The target is a phospholipase from Caudoviricetes.

Target sequence: MPEAARKDQQDDVHSPDGTGDCCGDPTTQKTDEGSNNVFVNGFGVVREGDKMITHNSDDGGCCVPHAPVLTTFSSSVYINGKRAGRKGDMYEDHEIITGSTSVFIGG

Starting antibody Fv, numbered sequentially along the heavy (H:) and light (L:) chains: VH: EVQLVQSGPEVKKPGASIKVSCRASGYTLTDDLVTWVRQAPGQGLEWMGWIYPKTGTTNSAQKFQGRVTMTTDTSTSTAYMEVRSLRSDDTAVYYCARINYNQDSNTYLFYWGQGTLVTVSS VL: DIVMTQSPLSLPVTLGQPASISCRSSRGELHVHIEVAVNWFQQRPGQSPRRLIHNTSDRDSGVPDRFSGSGSRTDFTLKISRVEAEDVGVYYCMQENLGYYTFGQGTKVEIK

The two are predicted to dock like this:
Amino acid sequence: MPEAARKDQQDDVHSPDGTGDCCGDPTTQKTDEGSNNVFVNGFGVVREGDKMITHNSDDGGCCVPHAPVLTTFSSSVYINGKRAGRKGDMYEDHEIITGSTSVFIGG
Amino acid sequence: EVQLVQSGPEVKKPGASIKVSCRASGYTLTDDLVTWVRQAPGQGLEWMGWIYPKTGTTNSAQKFQGRVTMTTDTSTSTAYMEVRSLRSDDTAVYYCARINYNQDSNTYLFYWGQGTLVTVSS
Amino acid sequence: DIVMTQSPLSLPVTLGQPASISCRSSRGELHVHIEVAVNWFQQRPGQSPRRLIHNTSDRDSGVPDRFSGSGSRTDFTLKISRVEAEDVGVYYCMQENLGYYTFGQGTKVEIK
């Protein structure tokens, strides 16, 4: 079972944009949105459709801000009616690369 | 060295309130949850709630909702826990603790305060 | 809310002999697709608790290797391979349920 993903910059997200924040190398970004009332280790669980931190991308030009939404998630665990995100789940082409060391979500 | 130092013992009458302080040193208070746990004489550990000092977010056990308030003062590195409408069965040692994993370091930092005895008697 | 049920509640042991403490979580009965690790705490007489084991099986710094934790899903075990006099005290398991924490009732270890 993969580690539960947590909101509010608690978990790392690999950005493969090739340019980092602005026309640089790939960067590590963070989670942002998630549940306001279902917590893992004190932080809301990241869910289907939640945004990661806004960061710059080279899509459509250098230094274009974007915040992809979570597009892969648990097939069976729902948090506030949305499927739960875990380590390994994707914000489009951005991968969650960390998660809770104590709470794991299958499916 | 990380330390959690709590306020001294208190005796209260039923219906009063108590505010226990917990001063942190050796780490930044906003880095992790502050958890409150109590232990009645001769009894087991009972989780009361936690506060995340960085955001002020709290969560508490259902039995304490409505009469427990947890706060922090980051300028003094101090956490507070207040129990209102005290009853005799609130007589316990009250602990502040860090019992969760600190994500900003790869070390598990775990510390309990020395405990604060609160006696509620008429 | 989850319930953490420890067994036994009282454990008299002979010095040098093994001890085993069981903890059962009701969480697995509530959701099969969520797994949560267990922490183990020791409280010696007159002292604040200390954590022995985190993440089910990982010993905290300074904890003797005679302590070991194991288990998954609903069933967790703390073992002491050879009990020493300093191991007298009450042992608690603890688990998080989505922002709520629950301790077991405690197991009192005594030398008989």

All structures and binding changes here are computed predictions, not measurements.

Q: Step 1 tries L:H31L + L:V36T, where the histidine rests on target V77 and the valine on target V103. What happens?

A: The pair is predicted to be severely damaging. The antibody cannot be placed reliably on the target, so there are no new contacts to show which swap is responsible.

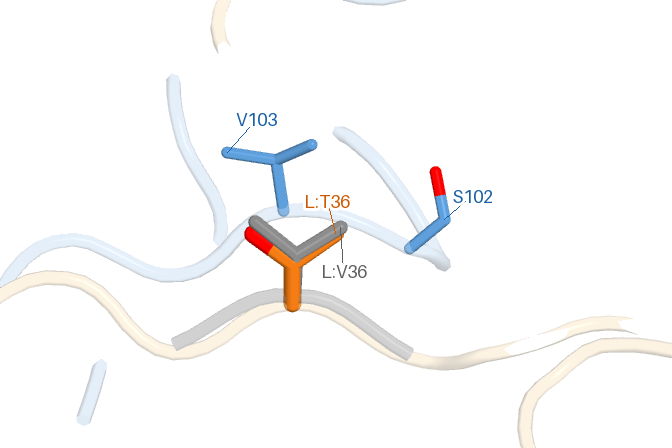
L:V36T beside target S102 and V103, with the old side chain gray, the new one orange and target residues blue. Here and below, any dashes link polar atoms that lie close in one sampled model; the text counts only contacts that most of the models share.

Q: Step 2 makes H:Y108A + L:E35S in the starting design. The tyrosine grazes target T101, and the glutamate's backbone hydrogen-bonds to that of target F104. How do smaller residues fare?

A: Heavy damage is predicted, with no dependable binding position. Serine could in principle keep the backbone bond, so one or both original side chains may help support the loops.

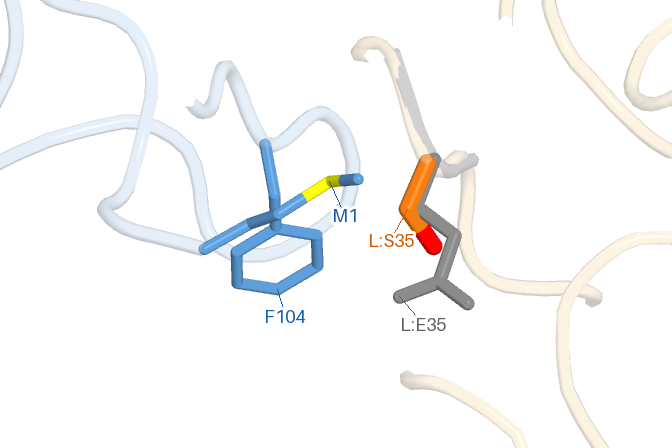
L:E35S near target M1 and F104.

Q: Step 3 is H:W50Q + H:N100H. The tryptophan lies against target F39 and G42, while the asparagine has no consistent partner. What is the effect?

A: These swaps are expected to be very damaging, and the complex's arrangement becomes uncertain. Losing the broad ring against target F39 is a plausible cause, though that swap is not tested alone.

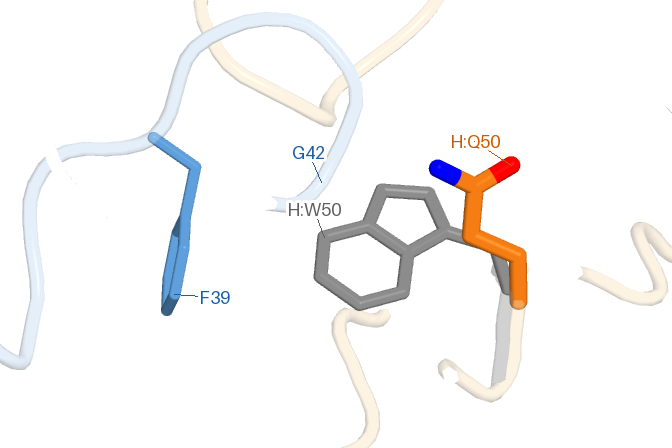
H:W50Q overlaid on the earlier design's pose, with target F39 and G42.

Q: H:L33 touches target G42, and H:Y52 touches target F43. What does step 4, H:L33S + H:Y52H, do?

A: It is predicted to be strongly damaging. Histidine still meets target F43, but serine makes no lasting contact. Glycine has no side chain to offer, so reaching target G42 may take leucine's length, although the histidine could also contribute to the loss.

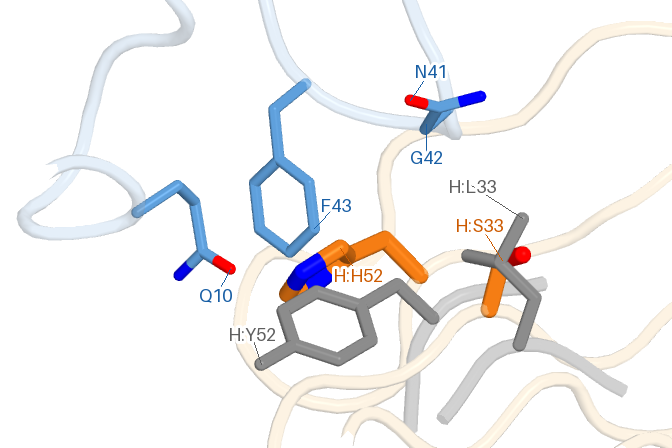
H:Y52H and H:L33S with target Q10, N41, G42 and F43.

Q: Step 5, H:Y52W + L:E35V, replaces the tyrosine on target F43 and the glutamate paired with the backbone of target F104. How does it turn out?

A: The prediction is again severe damage, with no trustworthy placement. Tryptophan may be too bulky, or valine may disturb its loop, but the two effects cannot be separated.

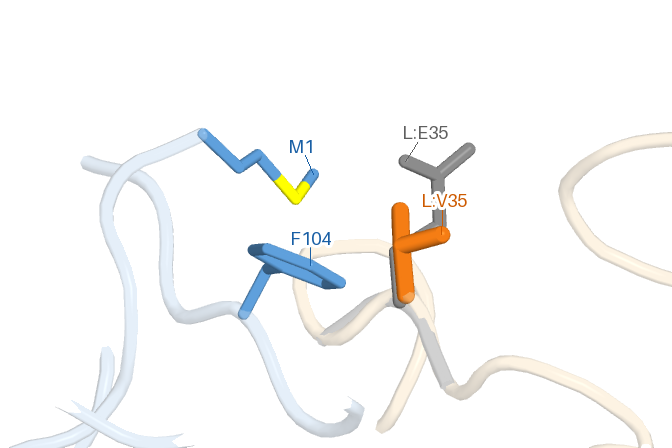
L:E35V overlaid on the earlier design's pose, with target M1 and F104.

Q: Step 6 is H:Y52R + L:H33N. The tyrosine contacts target F43, and the histidine leans on target S76 while sharing a backbone hydrogen bond with target G106. What follows?

A: The pair is predicted to be advantageous and replaces the starting design as the current lead. H:R52 keeps the contact with target F43 and adds a salt bridge to target D8. L:N33 retains the backbone bond and hydrogen-bonds to target S76. Elsewhere, H:D31 reaches target F43 and L:E35 reaches target M1. Arginine probably suits this site because its long stem can lie on a ring while its charged tip meets an acid, and asparagine's amide complements a serine hydroxyl. Either or both could explain the gain.

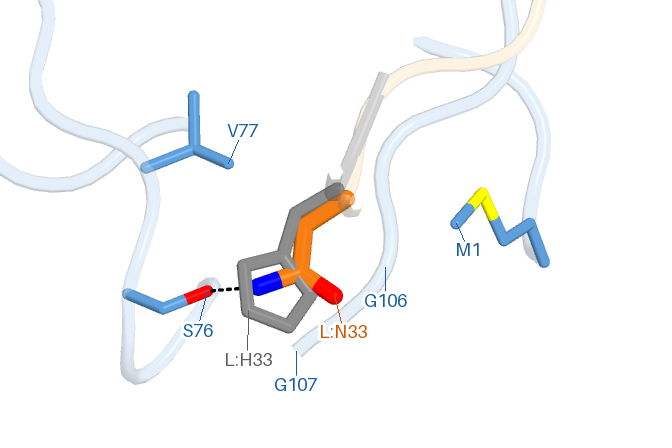
L:H33N among target M1, S76, V77, G106 and G107.

Q: Step 7 adds L:A37P + L:Y101V to the current lead. The alanine nestles against target S102 and bonds to its backbone, and the tyrosine brushes target N41. What is the result?

A: The swaps are computed to be highly damaging, leaving no reliable docking arrangement. Proline lacks an amide hydrogen and restricts the backbone, so it likely disrupts the pairing with target S102.

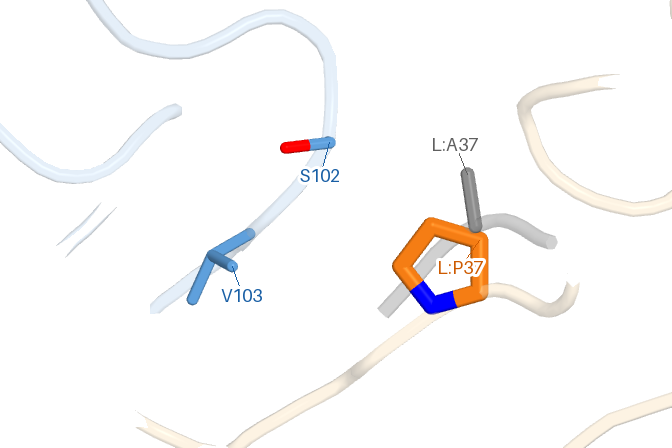
L:A37P beside target S102 and V103.

Q: H:N59 only skims target F39, while L:V36 sits against target V103. What comes of step 8, H:N59I + L:V36I?

A: This is predicted to be damaging, even though H:I59 now presses on target F39 and L:I36 still meets target V103. The contacts do not explain the loss.

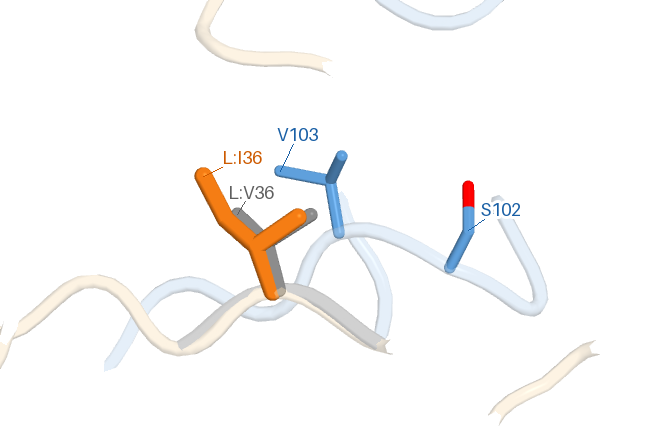
L:V36I beside target S102 and V103.

Q: Step 9 is H:R52Y + L:G99Y. The arginine engages target D8 and F43, and the glycine forms a backbone hydrogen bond with target F39. How do tyrosines fare?

A: They are predicted to be very damaging, and the binding position is unresolved. The reversion gives up the salt bridge, but the starting design docks with H:Y52. Suspicion therefore also falls on L:G99Y, which may crowd a close approach between backbones.

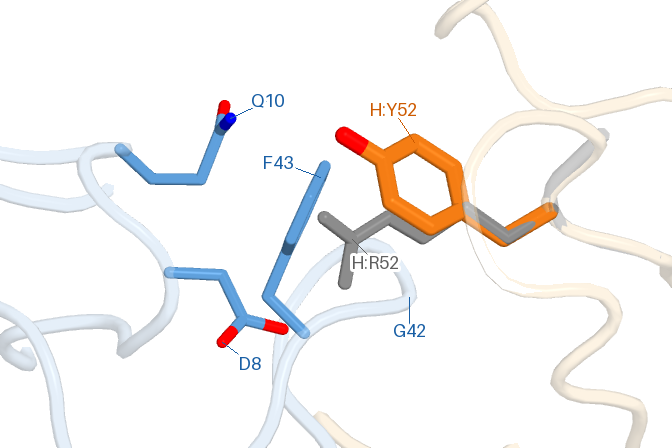
H:R52Y overlaid on the earlier design's pose, with target D8, Q10, G42 and F43.

Q: Step 10 combines L:A37P + L:N55G. The alanine pairs with target S102, and the asparagine lightly touches target T101, S102 and F104. What happens?

A: Severe damage is predicted, with no credible placement. Both variants carrying L:P37 behave alike, which supports the backbone explanation, although neither isolates proline.

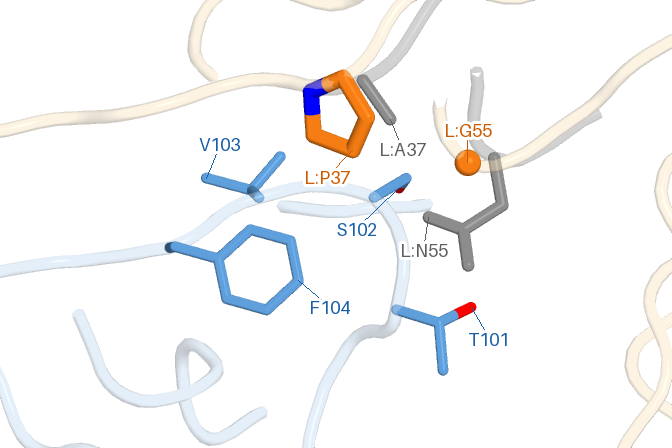
L:A37P and L:N55G with target T101, S102, V103 and F104.

Q: Step 11 makes H:Y101R + H:L109S + L:V36T. Neither heavy-chain residue consistently touches the target, and the valine rests on target V103. What is the outcome?

A: The trio is predicted to be advantageous, and all three swaps join the current lead. The new heavy-chain residues still lack regular partners, L:T36 just grazes target S102 and V103, and L:N33 settles against target G106. These contacts explain little, so the benefit may come indirectly through loop shape. L:V36T, also present in step 1, is evidently tolerated in this predicted complex, which casts some suspicion on L:H31L.

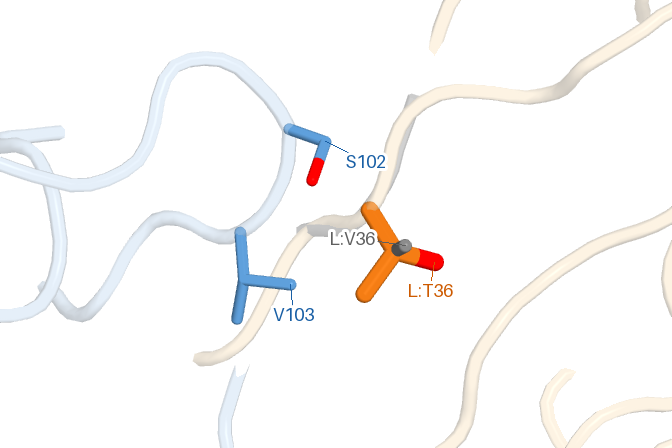
L:V36T with target S102 and V103.

Q: Step 12 is L:H31Q + L:E35Y. The histidine now touches target S76 and V77 and hydrogen-bonds to the S76 backbone. The glutamate contacts target M1 and pairs with the backbone of target F104. What changes?

A: The prediction is that the pair is damaging. L:Y35 keeps both interactions, but L:Q31 has no lasting contact and the antibody shifts. Contacts form between H:L33 and target F43, H:Y108 and target T101, and L:A37 and target F104. Meanwhile, H:N59 leaves target F39, L:L98 leaves target V38, and L:N55 loses a hydrogen bond to target T101. The histidine may have helped hold the original orientation.

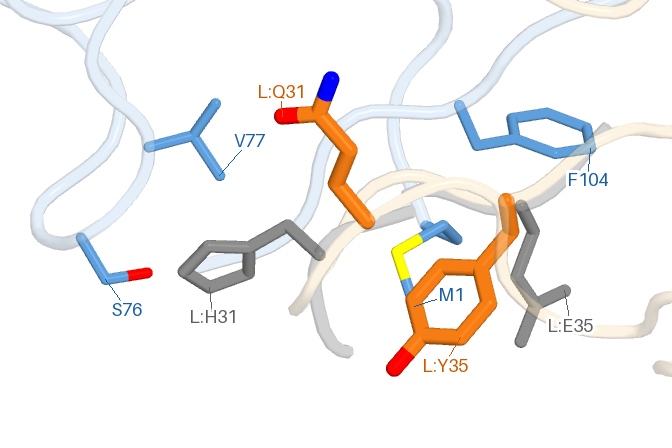
L:E35Y and L:H31Q with target M1, S76, V77 and F104.

Q: In the current lead, H:L33 lies on target G42 and H:N59 on target F39. How does step 13, H:L33F + H:N59D, compare?

A: It is expected to be strongly damaging. Phenylalanine covers target N41 and G42, but aspartate loses its hold on target F39. A negative charge probably suits that aromatic surface poorly, and the larger ring at H:33 may also be an awkward fit.

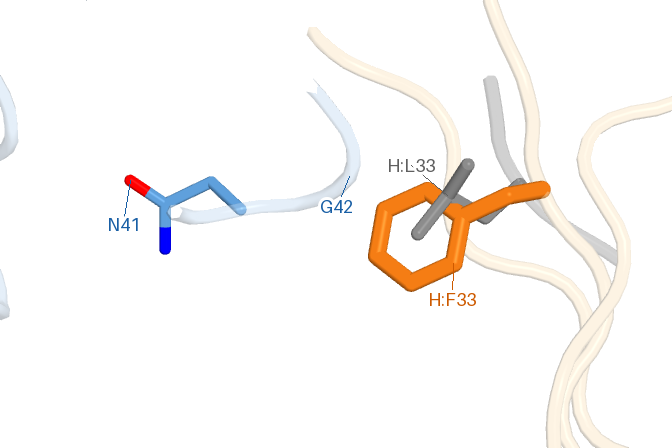
H:L33F beside target N41 and G42.

Q: Step 14 is L:A37L + L:Y100F. The alanine touches target S102 and bonds to its backbone, while the tyrosine has no regular partner. What is the effect?

A: These swaps are predicted to be advantageous, and both are kept. L:L37 preserves the interactions with target S102 and extends to target F104, while L:F100 remains without a regular partner and L:E35 loses contact with target M1. Unlike proline, leucine can add nonpolar contact while retaining the amide hydrogen. That is a likely source of the gain, though L:Y100F may contribute.

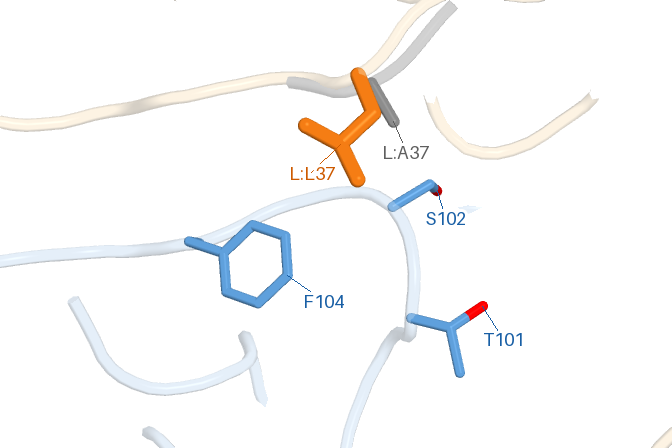
L:A37L with target T101, S102 and F104.

The best design is the lead from step 14, carrying H:Y52R + H:Y101R + H:L109S + L:H33N + L:V36T + L:A37L + L:Y100F. Its interface is modelled with confidence, and it is predicted to bind far better than the start.

Final design: VH: EVQLVQSGPEVKKPGASIKVSCRASGYTLTDDLVTWVRQAPGQGLEWMGWIRPKTGTTNSAQKFQGRVTMTTDTSTSTAYMEVRSLRSDDTAVYYCARINRNQDSNTYSFYWGQGTLVTVSS VL: DIVMTQSPLSLPVTLGQPASISCRSSRGELHVNIETLVNWFQQRPGQSPRRLIHNTSDRDSGVPDRFSGSGSRTDFTLKISRVEAEDVGVYYCMQENLGFYTFGQGTKVEIK

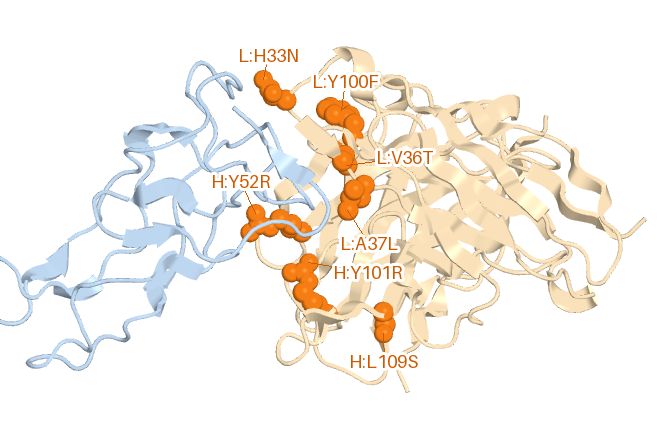
The whole final complex, with the target pale blue, the binder pale orange and side chains that differ from the start as orange spheres.

The predictions favor a binder that pairs its backbone with the target's C-terminal stretch: L:33 with G106, L:35 with F104 and L:37 with S102. Along this loop, they favor an amide at L:33 for target S76, a nonpolar residue at L:34 for target V77, a compact one at L:36 for target V103, and leucine at L:37 for target F104. Nearby, L:N55 supplies a hydrogen bond to target T101.

On the target loop from V38 to F43, the favored design places nonpolar side chains at L:98 against V38 and H:33 against G42, with a large aromatic at H:50 against F39, assisted by H:T57 and H:N59. L:G99 bonds to the backbone of target F39, L:E96 hydrogen-bonds to target N41, and a long, positive side chain at H:52 spans target F43 and D8.

The predictions argue against proline at L:37, bulk at L:99, an acid at H:59, and replacing H:W50, H:L33, L:H31 or L:E35. Because every swap is tried alongside others, each of these preferences remains an inference.